Substitutions at the interface of a nanobody with a bacterial plasmid stabilization protein

The target was a bacterial plasmid stabilization protein: MMFELEFTNSAKEKIRDLKGNKGLSKRYKAVKGALKKLQTNPRYPSLQTHQYQTLIGPNKEKVYEAYAENRTPAAYRIFFYYGPGMGVITVFAITAHP

The starting binder was a nanobody of 123 residues: EVQLVESGGRLVRTGGSLRLSCAASGFTLDPTMLGWFRQAPGKEREVVAAIDLIIDETWHADFVKGRFTISRDNAKNTVYLQMNSLKPEDTAVYYCAARVPVPGNEFKSTRYWGQGTQVTVSS

This is the structural model for those sequences.
Amino acid sequence: MMFELEFTNSAKEKIRDLKGNKGLSKRYKAVKGALKKLQTNPRYPSLQTHQYQTLIGPNKEKVYEAYAENRTPAAYRIFFYYGPGMGVITVFAITAHP
Amino acid sequence: EVQLVESGGRLVRTGGSLRLSCAASGFTLDPTMLGWFRQAPGKEREVVAAIDLIIDETWHADFVKGRFTISRDNAKNTVYLQMNSLKPEDTAVYYCAARVPVPGNEFKSTRYWGQGTQVTVSS
């Protein structure tokens, strides 16, 4: 089963920033790999997906955090919720630090 | 208005090859996804392959892996599905699809469909 990814404008901007920065090419590759895993299976073990209880989505969706890299202080994380609609994941933040 | 027009569907023998094309036009905002779906008689529509235009990655369903390849023209707005080693179970109507952001609402997109092209694979 494949999820379709939706990206908020802020998430799109972050992806473009990572793509355009040669000093962050390894991190960009890690984020892309994590997003591809998220599409295939949000429970893919390396993602370590878990609920992030301090945030809620715009329609009170539960918010989840996935890791794009090994868990380090500088590891990029992907924040998302399911929806809107069946088979969709909305990614709204991609950040190196909580 | 957004228009997606598929072409290339026809009757082929098992083991044959086909290339489907999708001409896309009328986008007011750049699409975030271009893809191919199919629907066989009595089955639900299913994703075959997609290009995520935000991360520039392609995805292929496991049931077509190694046999079908999605691609697009660098000039944009044309997407292809190369189908090799066709099997009778690949018989379906194939639909081109695009997802386009809704202006003024960063949390929503609209999905557009073509009218479909019939692929029939005979034994």

The target site comprised strand residues, including Glu4, Leu5, Glu6 and Phe7, and a helical surface where Ile15 and Leu35 lay among Lys19, Lys32 and Lys36. Loops contributed Met2, Thr8, Pro58 and Pro84. The binder's CDR2 mainly faced the helices, and its CDR3 the acidic strand and nearby loops. Numbering is sequential along each chain and follows no antibody scheme. All structures and outcomes were computed, and none was measured. Each variant was made from, and compared with, the best design up to that point, termed the baseline.

The CDR2 substitution E57D was predicted to render the binder less potent. Glu57 had formed salt bridges with target Lys32 and Lys36, whereas the variant could not be placed reliably on the target. Aspartate keeps the charge but is shorter by a methylene group, and may have held its carboxylate in a less suitable position.

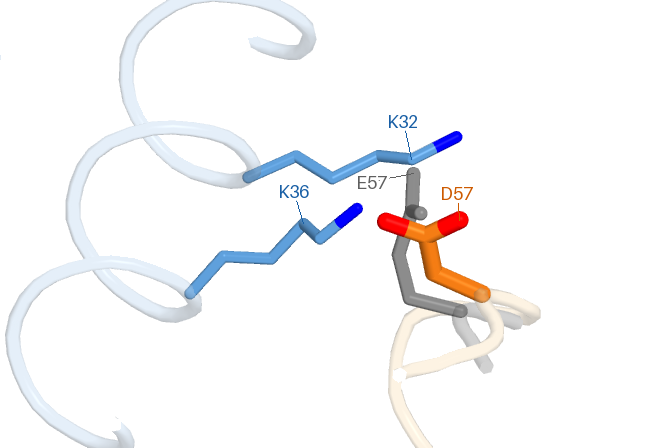
E57D beside target Lys32 and Lys36, with the old side chain gray, the new one orange and target residues blue. Here and below, any dashes link polar atoms that lie close in one sampled model; the text counts only contacts that most of the models share.

Due to I54M, also in CDR2, the modelled interaction was undermined. Ile54 had rested against target Phe7, Lys12 and Ile15, and no dependable complex emerged with methionine. Although also hydrophobic, its long, flexible side chain perhaps fitted this patch less well than branched isoleucine.

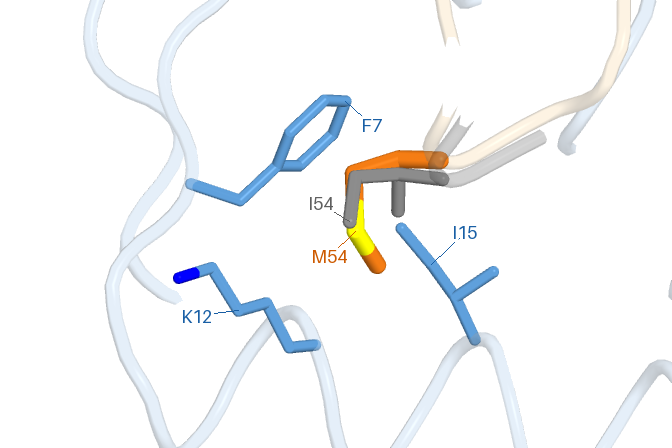
I54M with target Phe7, Lys12 and Ile15.

The effect of D56Y was to lower predicted affinity. Asp56 in CDR2 had paired with target Lys19, a salt bridge that neutral tyrosine cannot form. Loss of the charge was a plausible cause, although the variant's binding mode remained uncertain.

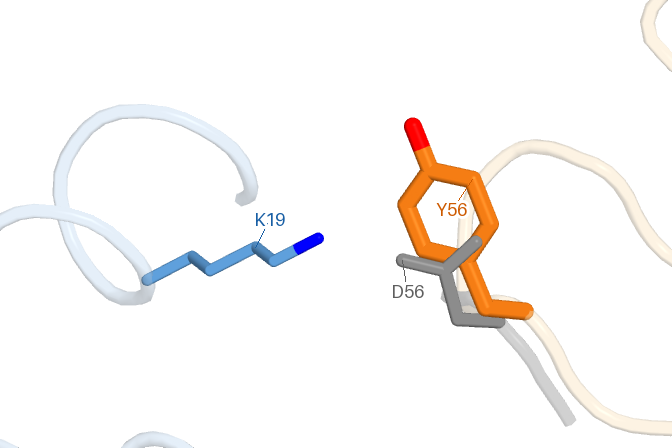
D56Y beside target Lys19.

Within CDR3, the R99N substitution decreased computed affinity. Arg99 had made salt bridges with target Glu4 and Glu6. The variant gave no trustworthy arrangement, but the short, neutral asparagine probably could not engage these carboxylates as well.

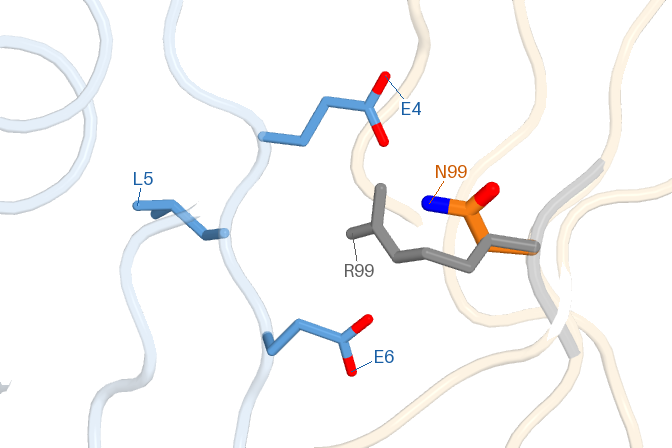
R99N laid onto the baseline pose, with target Glu4, Leu5 and Glu6.

Binding was evaluated for S109Y in CDR3, which was predicted to hurt it. Ser109 had formed a hydrogen bond with target Glu6. The much larger phenol may have been hard to accommodate, but no reliable structure showed how it would sit. The starting design remained the baseline.

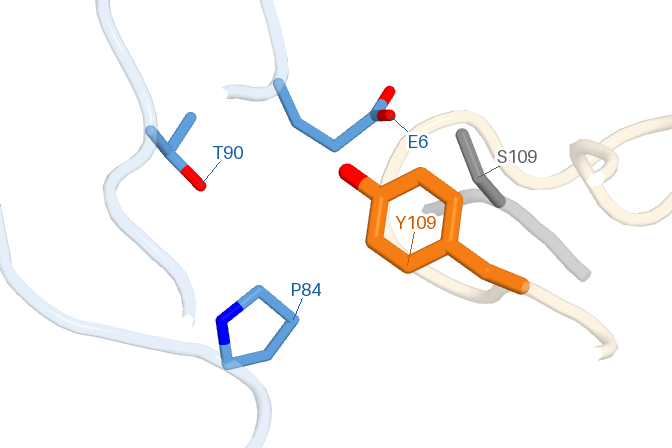
S109Y with target Glu6, Pro84 and Thr90.

M33F in CDR1 was predicted to make the binder more potent, and was carried forward. Met33 had only grazed target Glu4, whereas Phe33 packed against it, and binder Ala50 gained contact with target Met2. The broad, rigid ring probably filled space that methionine had left loosely occupied.

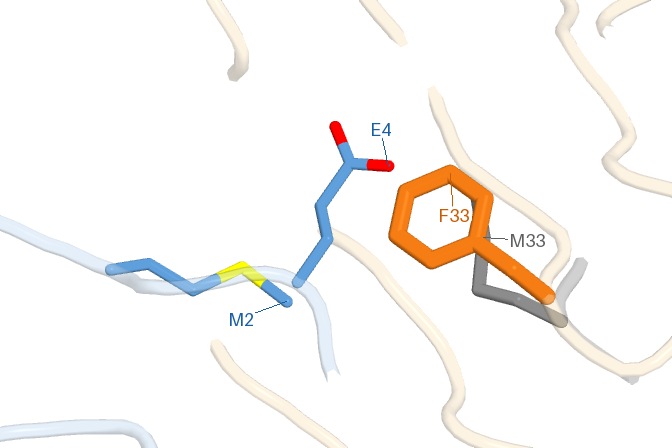
M33F beside target Met2 and Glu4.

With T32W and E57W together, the computed interaction was greatly weakened. Thr32 in CDR1 had lain at the fringe of target Glu6 and Lys12, while Glu57 had packed and formed salt bridges with target Lys32 and Lys36. No convincing complex was obtained. The bulky indoles may have crowded the interface, but neither could be blamed individually.

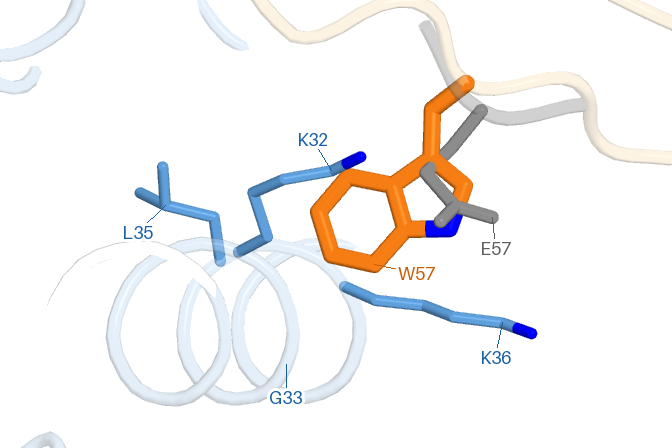
E57W with target Lys32, Gly33, Leu35 and Lys36.

D52T in CDR2 raised predicted affinity by a large margin and entered the baseline. Asp52 had scarcely engaged target Leu5, Phe7 and Gln39, whereas Thr52 lay against Phe7 and formed a hydrogen bond with Gln39. Elsewhere, binder Thr32 gained packing and a hydrogen bond with target Glu6, and binder Ile54 reached target Arg16. Threonine, with a methyl group and a neutral hydroxyl, probably suited these partly nonpolar surroundings better than a carboxylate, which is costly to remove from water.

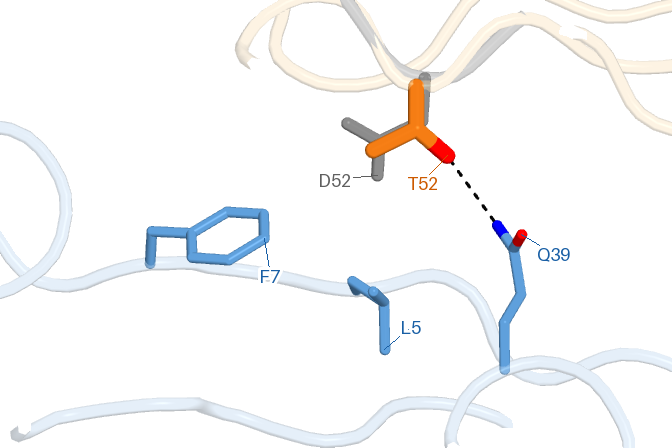
D52T with target Leu5, Phe7 and Gln39.

Within CDR3, S109F increased modelled affinity and was retained. Serine's hydrogen bond to target Glu6 gave way to ring packing against Glu6 and Pro84. The contrast with tyrosine suggested that an aromatic ring suited this position while a hydroxyl at its tip did not, although the two were tested on different baselines.

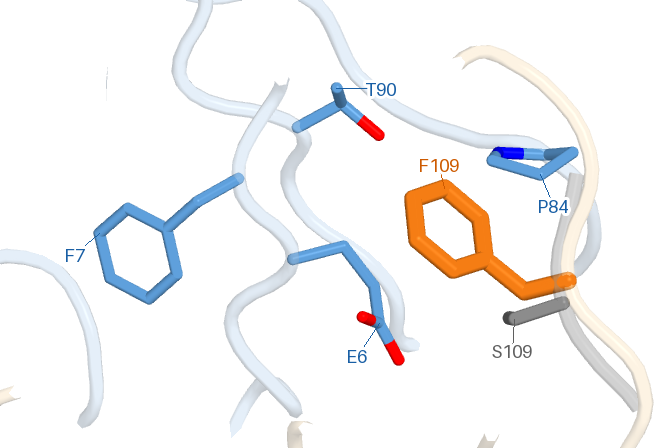
S109F with target Glu6, Phe7, Pro84 and Thr90.

E57A and R99H were evaluated together and were predicted to help binding, so both joined the baseline. Ala57 gave up the salt bridges to target Lys32 and Lys36 but still touched Lys36. His99 replaced arginine's salt bridges to target Glu4 and Glu6 with hydrogen bonds, and packed against Glu4. Binder Ile55 also gained a backbone hydrogen bond to target Lys32, and Phe109 reached target Val88. The compact residues may have allowed closer seating, with the imidazole preserving polar contacts better than asparagine could, but their contributions were not separable.

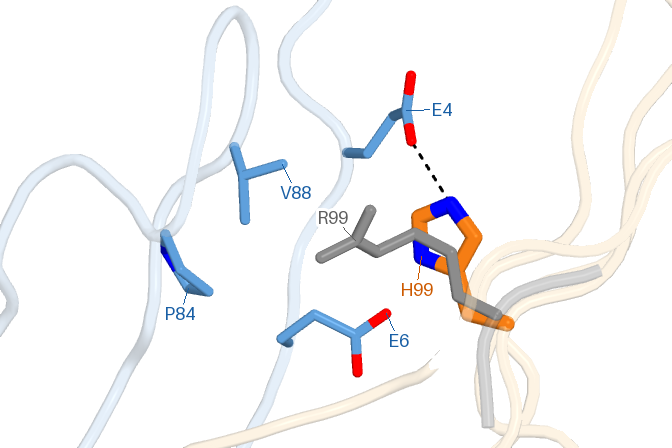
R99H with target Glu4, Glu6, Pro84 and Val88.

A50L in CDR2 left the binder less potent in the prediction. Like alanine, leucine contacted target Met2, but its neighbours changed. Binder Phe33 lost Met2, and Thr52 lost its packing with target Leu5 and its hydrogen bond to Gln39. Contacts gained by binder Thr32 with target Glu6, and by binder Trp59 with target Gln39, apparently did not offset the disturbance from the larger side chain.

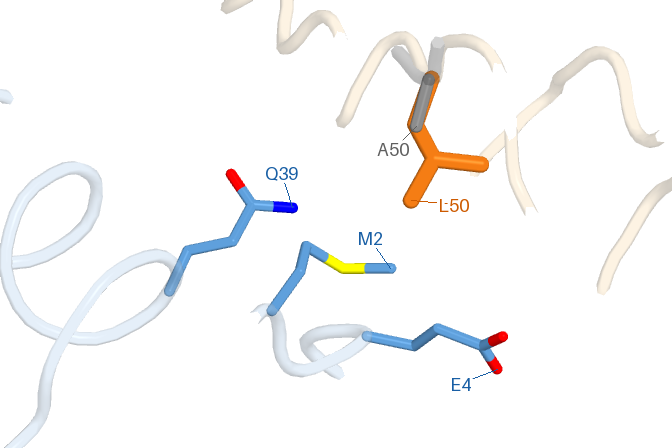
A50L with target Met2, Glu4 and Gln39.

Due to T58W in CDR2, the modelled interaction was severely undermined. Thr58 had only brushed target Lys36 in this baseline, and tryptophan found no consistent partner on the target. The salt bridge between binder Asp56 and target Lys19 also disappeared, suggesting that the indole acted indirectly by distorting the loop.

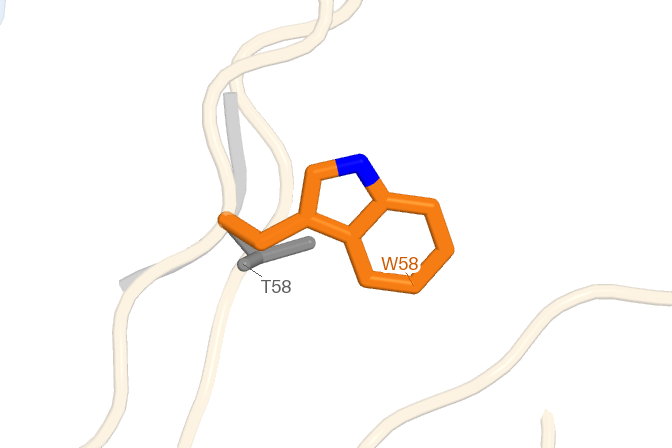
T58W, with no target residue close enough to be drawn.

The effect of F109I was a steep fall in predicted affinity. Phe109 had spanned target Glu6, Pro84 and Val88, of which isoleucine kept only Glu6. Binder His99 also lost its hydrogen bond to Glu6, and Thr52 its contact with target Leu5. Hydrophobicity alone seemed insufficient here without the reach and flat face of the ring.

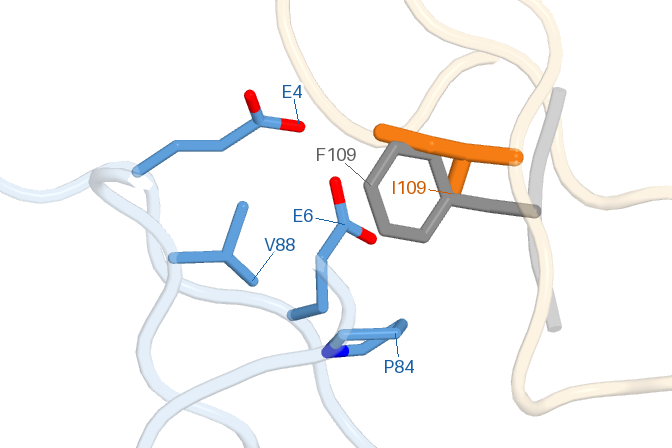
F109I with target Glu4, Glu6, Pro84 and Val88.

Within CDR3, E106P greatly decreased computed affinity. Glu106 had lain along target Thr8 and Asn9 and formed a hydrogen bond with the Asn9 backbone, whereas proline made only glancing contact with these residues and Phe7. Its side chain cannot supply that bond, and its ring may also have constrained the loop unfavorably.

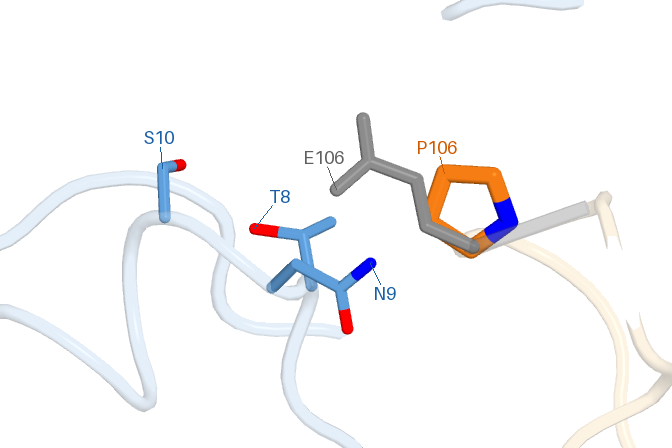
E106P with target Thr8, Asn9 and Ser10.

Binding was evaluated for T52D with I54V, a pair predicted to hurt it badly. Thr52 had contacted target Leu5, Phe7 and Gln39, while Ile54 had packed against target Phe7, Ile15 and Arg16 and made a backbone hydrogen bond to Lys19. The variant could not be positioned with confidence. Restoring aspartate reversed a strongly favorable substitution and might alone explain the result, so the effect of the smaller valine remained unknown.

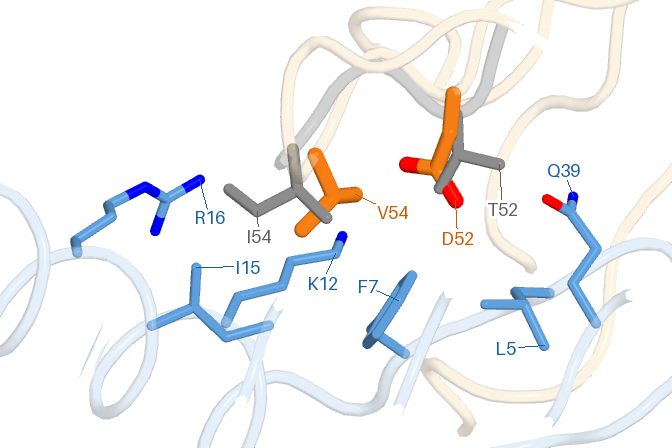
T52D and I54V laid onto the baseline pose, with target Leu5, Phe7, Lys12, Ile15, Arg16 and Gln39.

D56I was predicted to render the binder far less potent. The salt bridge to target Lys19 was replaced by marginal contact with Lys19 and Lys32. Binder Ile54 gained target Lys12 but lost Arg16 and its backbone hydrogen bond to Lys19. Together with D56Y, this suggested that the carboxylate helped hold CDR2 against the basic helical surface.

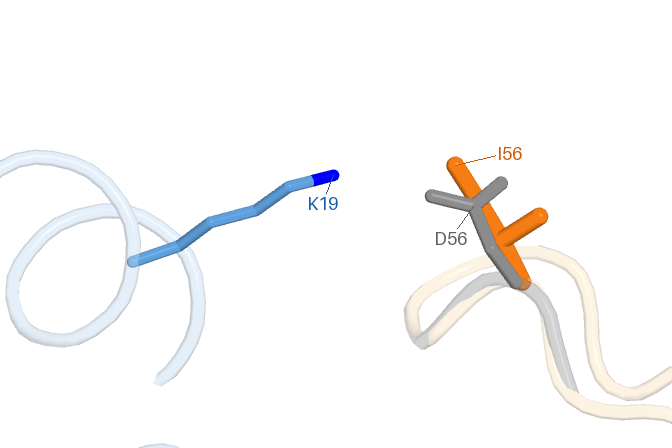
D56I beside target Lys19.

Due to W59E in CDR2, the computed interaction was reinforced, and the substitution was kept. Trp59 had contacted only target Met2, whereas Glu59 also lay against Lys36, Gln39 and Thr40, forming a salt bridge with Lys36. Binder Ile55 and Asp56 gained backbone hydrogen bonds to target Tyr28 and Lys32, respectively. Framework Phe37 met target Glu4, although binder Phe33 lost Met2. Glutamate probably supplied the charge partner that Lys36 had lacked since E57A.

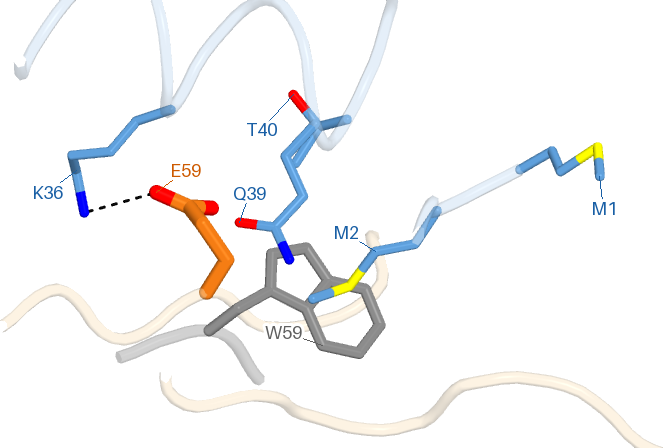
W59E with target Met1, Met2, Lys36, Gln39 and Thr40.

The best design carried M33F, D52T, E57A, W59E, R99H and S109F, had a confidently modelled interface, and was predicted to bind far better than the start: EVQLVESGGRLVRTGGSLRLSCAASGFTLDPTFLGWFRQAPGKEREVVAAITLIIDATEHADFVKGRFTISRDNAKNTVYLQMNSLKPEDTAVYYCAAHVPVPGNEFKFTRYWGQGTQVTVSS

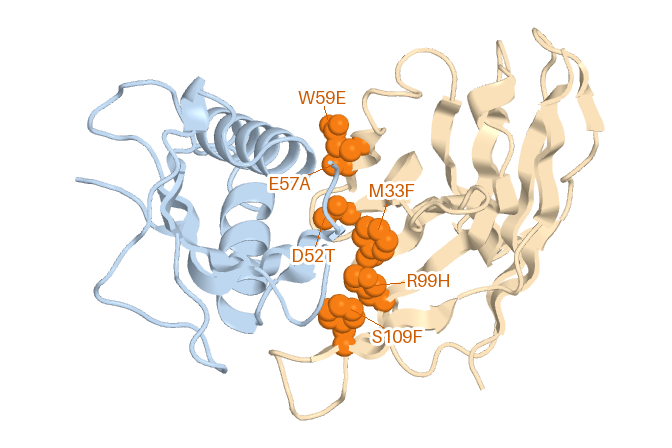
The final complex, with the target pale blue, the binder pale orange and side chains that differ from the start as orange spheres.

Overall, the predictions favored a CDR2 that combined nonpolar packing with well-placed acids. Ile54 and Ile55 covered the target patch of Phe7, Ile15 and Leu35, and a small, neutral Thr52 sat against target Leu5 and Phe7. Asp56 and Glu59 paired with target Lys19 and Lys36, while alanine sufficed at position 57, at least alongside His99. Along the acidic strand, the preferred binder offered hydrogen bonds from Thr32 and His99, a salt bridge from Arg111, and phenyl rings at positions 33 and 109, with Glu106 holding the backbone of target Asn9.

The predictions disfavored added bulk at binder positions 50 and 58, aspartate at 52 or 57, methionine at 54, loss of the acid at 56, asparagine at 99, proline at 106, tyrosine or isoleucine at 109, and paired tryptophans at 32 and 57. Larger side chains were favored only where they added contact with the target without displacing the contacts of their neighbours.